The starting design is a 125-residue nanobody, modelled against a DUF3553 domain-containing protein from a Chloroflexota bacterium.

Target sequence: MTKYIWRVKTRLPERYLTPCKVLARGKMNTCLVEFEDGYQVTTSRNYVMKWETMQRKLAKRSLKKSDISKNSNA

Starting nanobody: QVQLVESGGGSVQAGGSLRLSCAASGQTFNILSAGWFRQAPGKEREGVAALSGSGTSTYYADSVKGRFTVSLDNAKNTVYLQMNSLKPEDTALYYCAALIRLLTPGKLTPPRYYWGQGTQVTVSA

Backbone model:
């Protein structure tokens, strides 16, 4: 089953960027989404993206110095 | 703050194996997901493998399926990449990345991605 990611901070902010799956698609761009803990919500398809797509976006994102953890190693 | 430290890179002949490690340490946090990316000279960086913090969701690039395995040891906060049947095309700088939420009492902190500095893997023909 294709895995998705909750892509918005403004709805269910505690679930932002956590994996989920789409169980059903409805009218008017709606879908039923289930998170790993079994919580389900009917929402807009625009609030999820495929996990593979997120991986591609992360791969292309420029790394800033603030994104790289500071190591004490010389 | 959280620090990611990669290890396990090196040189190996084609057909060999390597196991990369990425240890996360620092203030109190949850790992929401973690994974590995790689970049070979002159190529775009690509996602290699990832998993959710629960371990129930995984992702692998088509080029590594069946050969690489990503895992997470929650007790050690360490992400692993077992690389088997290595090919010269796997030669790259490998980066660990983790989506981490810092735990602050009374506050829902947005998670952020943290990245290691990378570890080199070289596979000779």
């Amino acid at each position: 089953m294709t895995k998705y990611i909750w892509r918005v901070k403004t709805r269910l902010p505690e679930r932002y960027l956590t994996p989920c799956k789409v169980l059903a698609r409805g009218k008017m761009n709606t879908c039923l989404v289930e998170f790993e803990d079994g919580y389900q919500v009917t929402t807009s398809r625009n609030y999820v993206m495929k996990w593979e797509t997120m991986q591609r976006k992360l791969a292309k994102r420029s790394l800033k110095k603030s994104d790289i953890s500071k190591n004490s190693n010389a | 703050q959280v620090q990611l430290v990669e290890s396990g890179g090196g040189s190996v002949q084609a057909g060999g194996s390597l196991r990369l490690s990425c240890a996360a340490s620092g203030q109190t946090f949850n790992i929401l997901s973690a994974g590995w990316f790689r970049q070979a000279p002159g190529k775009e960086r690509e996602g290699v493998a990832a998993l959710s913090g629960s371990g129930t969701s995984t992702y692998y690039a088509d080029s590594v399926k069946g050969r690489f395995t990503v895992s997470l040891d929650n007790a050690k906060n360490t992400v692993y990449l077992q690389m088997n049947s290595l090919k010269p095309e796997d030669t790259a700088l490998y980066y660990c990345a983790a989506l981490i939420r810092l735990l602050t009492p009374g506050k829902l902190t947005p998670p952020r991605y943290y990245w290691g500095q990378g570890t080199q893997v070289t596979v000779s023909a």

Residues are numbered sequentially along each chain, not by an antibody scheme. The binder's CDR2 loop lies against target P19, E36 and W51, while CDR3 reaches target E14, Y16, L17 and L58. Its framework meets the target from Q55 to L63 and along the tail beyond.

All structures and binding effects here are computed, not measured, and may be mistaken. Each round makes one or more swaps in the reference, the best design so far.

## Round 1

What does L99A in CDR3 do to the starting design?

Prediction: The swap is harmless but brings no gain, so the reference stays. Alanine touches target L17, as leucine does. Binder P111 also reaches L17, and binder R112 forms a salt bridge with target D67. The longer side chain appears dispensable.

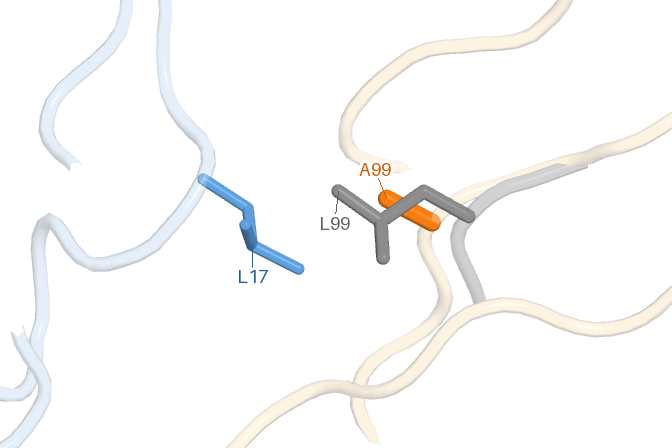
L99A beside target L17, with the old side chain gray, the new one orange and target residues blue. These views use one predicted model apiece and draw its polar contacts as dashes; some don't hold up in repeat predictions, and the text doesn't count them.

## Round 2

How do L32I and S33L in CDR1 fare alongside Y113F in CDR3?

Prediction: The trio is superior by the score and becomes the reference. I32 rests on target T18, which leucine only grazes. Serine 33 hardly reaches target W51, whereas L33 nestles against P19, W51 and M54. F113 keeps the contact with target L58. Fuller coverage of a hydrophobic patch is a plausible reason, but no single swap can take the credit.

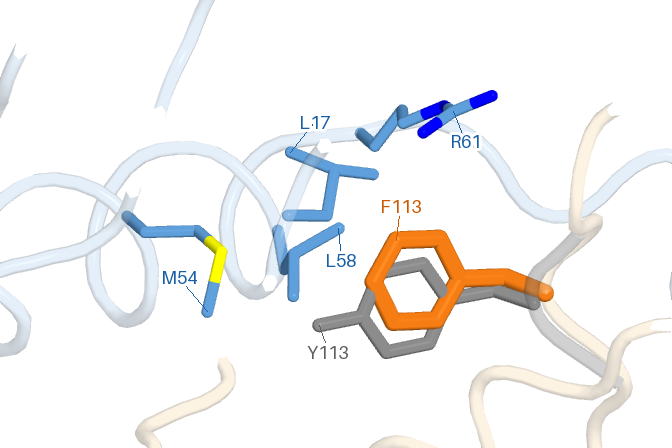
Y113F among target L17, M54, L58 and R61.

## Round 3

What follows from S57M and T58D in CDR2, with R101N in CDR3?

Prediction: The variant comes out far behind, with no reliable binding pose. In the reference, S57 hydrogen-bonds to target E36, the T58 backbone to target K3, and R101 to the backbone of target E14. Methionine lacks serine's hydroxyl and asparagine lacks arginine's reach, but the swaps cannot be judged separately.

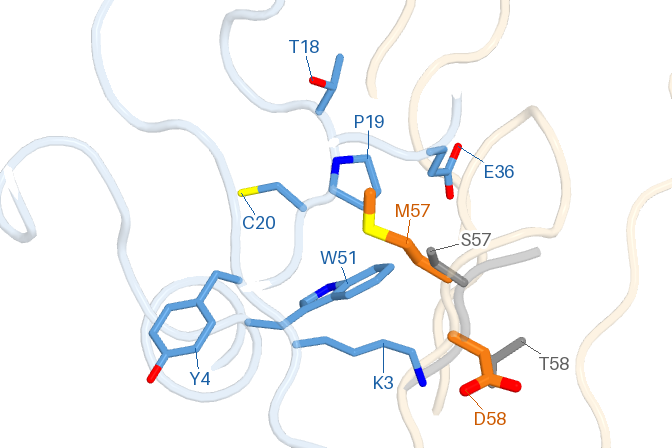
S57M and T58D laid onto the earlier pose, near target K3, P19, E36 and W51.

## Round 4

What is the effect of T56R in CDR2?

Prediction: It is helpful and is carried forward. Threonine's hydrogen bond to target E36 gives way to arginine lying against that residue, and the backbone of binder S57 gains a hydrogen bond to E36. A positive charge may suit this acidic spot, although no salt bridge appears.

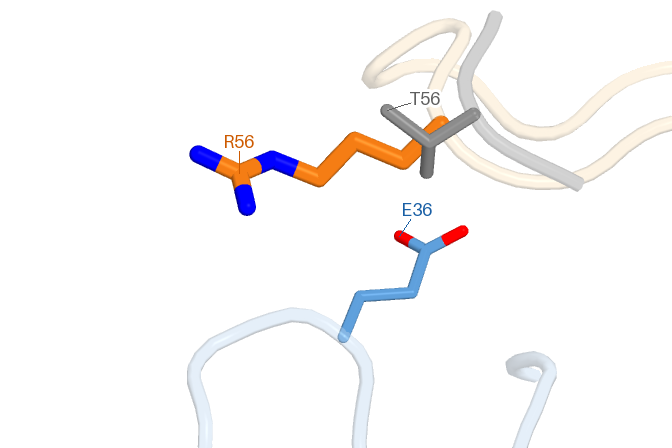
T56R next to target E36.

## Round 5

Does P110L in CDR3 change the outlook?

Prediction: The score is about level, and the swap is not kept. Proline has no lasting contact with the target, while leucine reaches target K9. Binder W115 also gains a backbone hydrogen bond with target S69. Added contacts need not mean a better design.

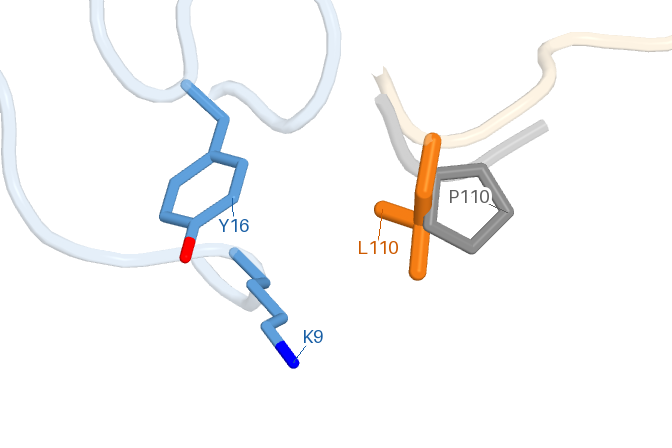
P110L near target K9 and Y16.

## Round 6

How does S52T in CDR2 combine with P111Q and F113W in CDR3?

Prediction: The set is far inferior by the score, and the model settles on no dependable pose. In the reference, S52 touches target P19 and hydrogen-bonds to E36, P111 rests on target Y16, and F113 on target L17 and L58. All three replacements are larger, so crowding is possible, but the culprit is unknown.

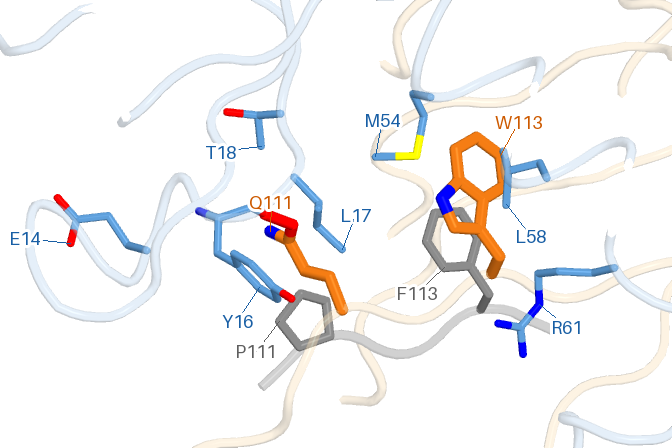
F113W and P111Q near target Y16, L17 and L58.

## Round 7

What about L33I in CDR1, together with L103I and F113Y in CDR3?

Prediction: The result is essentially a tie, and the reference stands. I33 keeps target W51 but loses P19 and M54, while Y113 keeps target L58 but loses L17. Neither residue at 103 makes steady contact. Gains elsewhere, including a salt bridge from binder R112 to target D67, may offset the thinner packing.

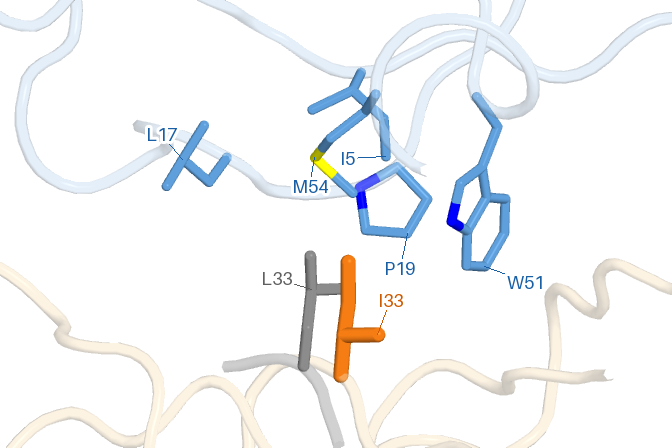
L33I among target I5, L17, P19, W51 and M54.

## Round 8

What happens with S52V alone in CDR2?

Prediction: It strongly destabilizes the complex, and the binder adopts a different pose. Serine touches target P19 and hydrogen-bonds to E36, but valine ends up against target Q55 and R56. The original site probably needs a small side chain that can donate a hydrogen bond.

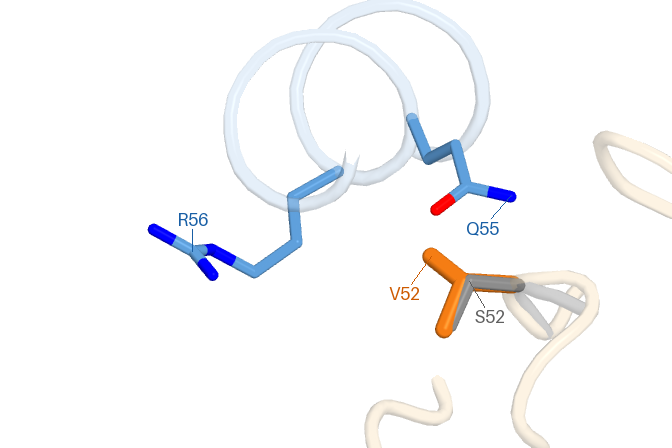
S52V near target Q55 and R56, with the old binder laid onto the new pose.

## Round 9

Where does I32Y in CDR1 leave the design?

Prediction: It falls far behind. Tyrosine rests on target T18, which isoleucine only brushes in this comparison. However, binder S52 and S57 both lose target P19, and the S57 backbone loses its bond to E36. The bulky ring may push CDR2 out of place.

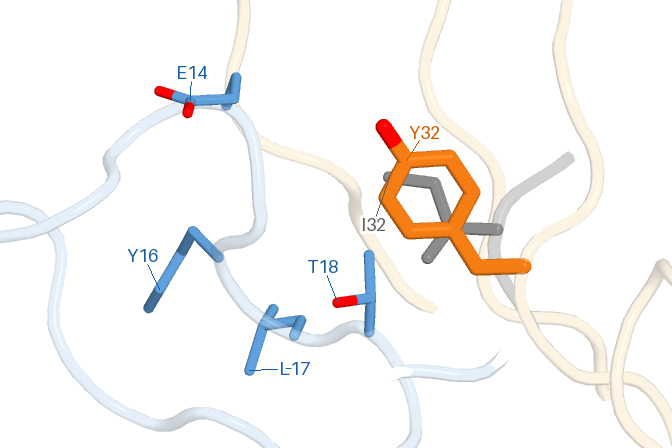
I32Y near target E14, Y16, L17 and T18.

## Round 10

How is F113Q in CDR3 received?

Prediction: It is neutral and is not adopted. Glutamine gives up target L17 but still lies against L58 and hydrogen-bonds to its backbone. Binder I32 and P111 pick up L17, which may compensate. An aromatic ring seems unnecessary here.

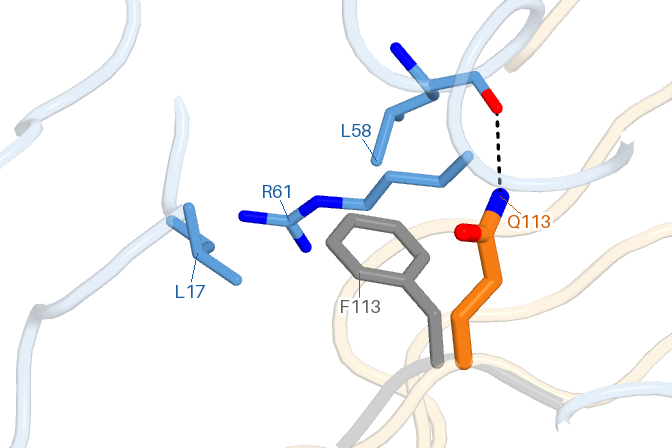
F113Q beside target L17, L58 and R61.

## Round 11

And F113M at the same position?

Prediction: The score hardly moves, so F113 remains. Methionine holds target L58 and releases L17, which binder I32 and P111 again take up. Contact with L58 is common to all the tolerated residues at this position.

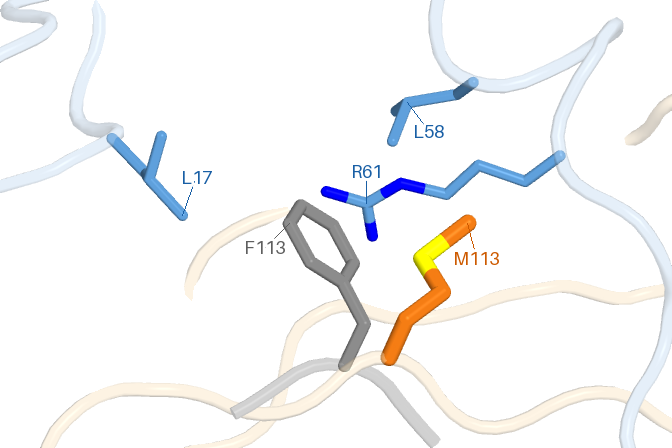
F113M beside target L17, L58 and R61.

## Round 12

What does S54Y do in CDR2?

Prediction: It is very harmful. Serine hydrogen-bonds to target E36, while tyrosine scarcely meets it, and binder S52 and S57 slip off target P19. Tyrosine has a hydroxyl too, but probably holds it too far from the backbone to serve the same role.

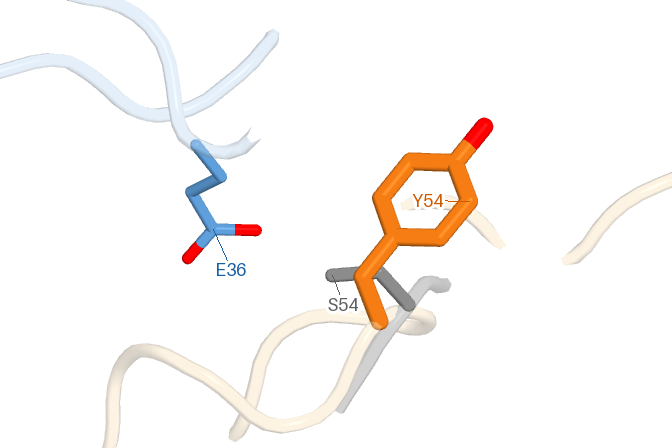
S54Y next to target E36.

## Round 13

How does S52L in CDR2 compare with the reference?

Prediction: It is far inferior by the score and yields no trustworthy pose. Leucine cannot supply serine's hydrogen bond to target E36 and needs more room beside P19. Together with valine and the threonine-containing set, this suggests little tolerance for anything bigger than serine.

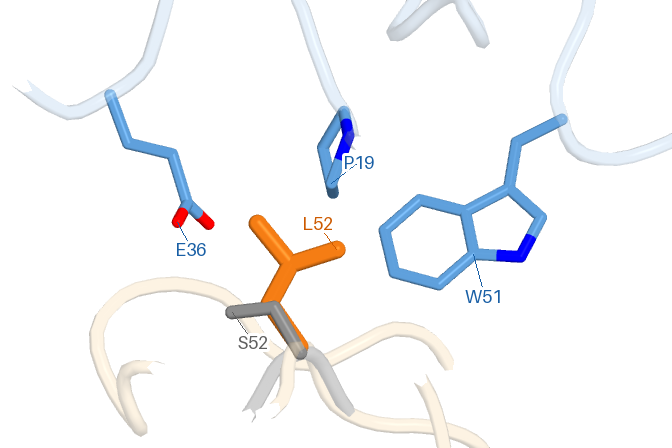
S52L laid onto the earlier pose, near target P19, E36 and W51.

## Round 14

What comes of R101K in CDR3?

Prediction: It comes out behind. Arginine hydrogen-bonds to the backbone of target E14, whereas lysine finds no stable partner, and binder L108 loses target P13 and E14. New backbone bonds to target S69 do not make up for this. The charge is unchanged, so arginine's reach and hydrogen-bonding geometry are the likelier requirements.

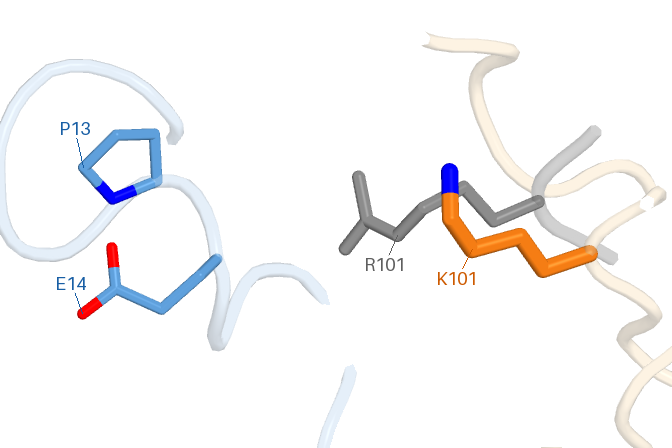
R101K near target P13 and E14.

## Round 15

What is the outcome of A50N in CDR2?

Prediction: The complex is greatly destabilized. Like alanine, asparagine sits against target W51, and it adds hydrogen bonds to W51 and Q55. The contacts do not explain the drop. One possibility is that enclosing a larger, polar group costs more than those bonds return.

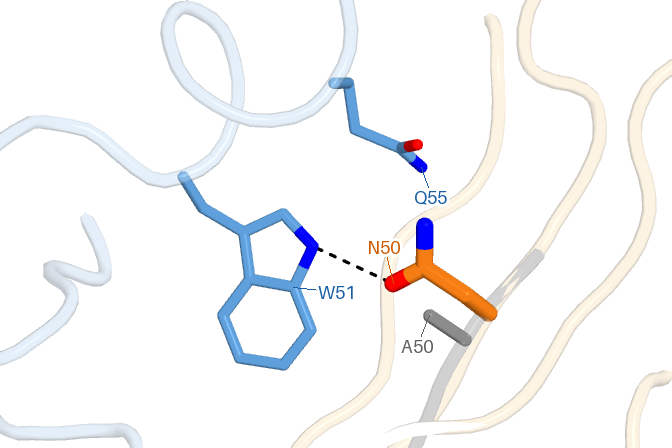
A50N beside target W51 and Q55.

## Round 16

How does L99A in CDR3 fare on the present reference?

Prediction: This time it comes out ahead and is kept. Unlike leucine, alanine now only skims target L17, but binder I32 and L33 close in on it, and L33 also reaches target I5. Trimming position 99 seems to make room for CDR1. The same swap is neutral in round 1, before the CDR1 changes, so its value appears to depend on its neighbours.

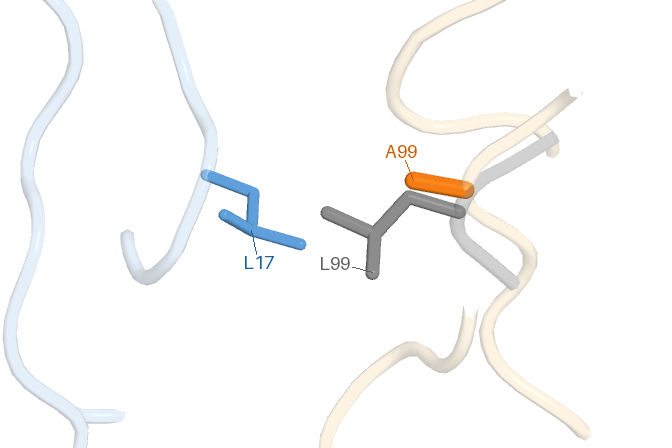
L99A beside target L17.

## Round 17

What results from L33R in CDR1, with L108F and P111M in CDR3?

Prediction: The combination is severely harmful, leaving no credible pose. In the reference, L33 contacts target I5, L17, P19, W51 and M54, L108 covers target P13 and E14, and P111 covers target Y16 and L17. A charge in the hydrophobic patch around position 33 is a reasonable suspect, but the other swaps may contribute.

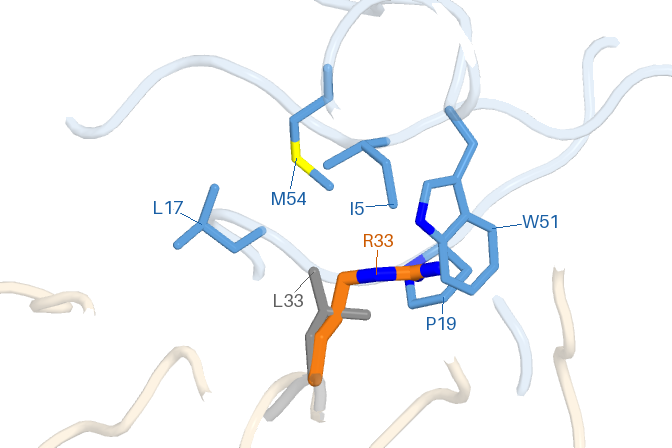
L33R laid onto the earlier pose, among target I5, L17, P19, W51 and M54.

## Round 18

What difference does S57I make in CDR2?

Prediction: It is inferior by the score. Isoleucine touches target K3, P19, E36 and W51, but both of serine's hydrogen bonds to E36 vanish. Binder S52 and R56 also lose their hold on E36. Extra packing apparently cannot replace this polar network.

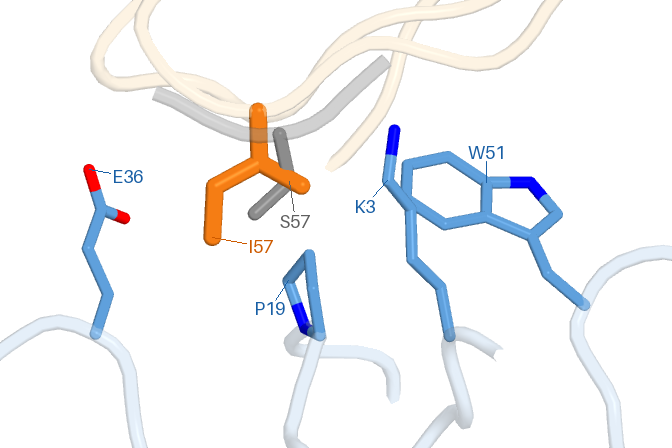
S57I among target K3, P19, E36 and W51.

## The resulting design

The best design is the one from round 16, carrying L32I, S33L, T56R, L99A and Y113F. It is far superior to the start by the score, and its interface is modelled with confidence.

Final nanobody: QVQLVESGGGSVQAGGSLRLSCAASGQTFNIILAGWFRQAPGKEREGVAALSGSGRSTYYADSVKGRFTVSLDNAKNTVYLQMNSLKPEDTALYYCAAAIRLLTPGKLTPPRFYWGQGTQVTVSA

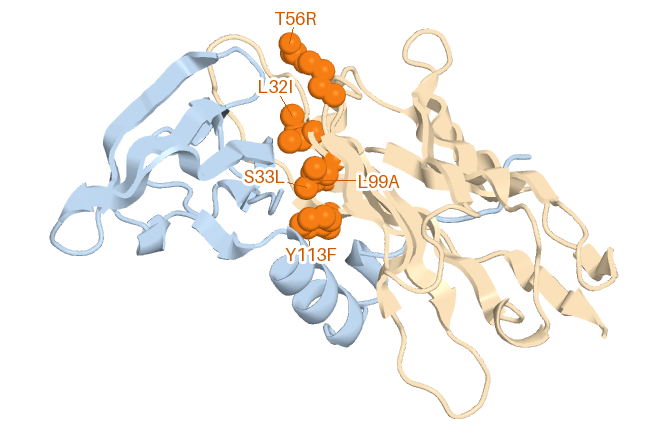
The final complex, with the target pale blue, the binder pale orange and side chains that differ from the start as orange spheres.

## What this target wants

The predictions favor small hydrogen-bond donors around target E36: serines at binder positions 52, 54 and 57, with arginine alongside at 56. Every variant that replaces one of those serines with something larger falls behind.

On the hydrophobic patch around target L17, P19 and W51, they favor aliphatic I32 and L33, with small alanines at binder positions 50 and 99. In CDR3, they favor arginine at 101 to reach the backbone of target E14. Position 113 is permissive, accepting phenylalanine, tyrosine, glutamine or methionine against target L58. Binder F37, R45, Y59 and W115 also contact the target, but no swap tests them.

The changes to avoid, by these predictions, are tyrosine at 32, asparagine at 50, lysine at 101 and bulk in place of the CDR2 serines, even when the new side chain adds contacts of its own.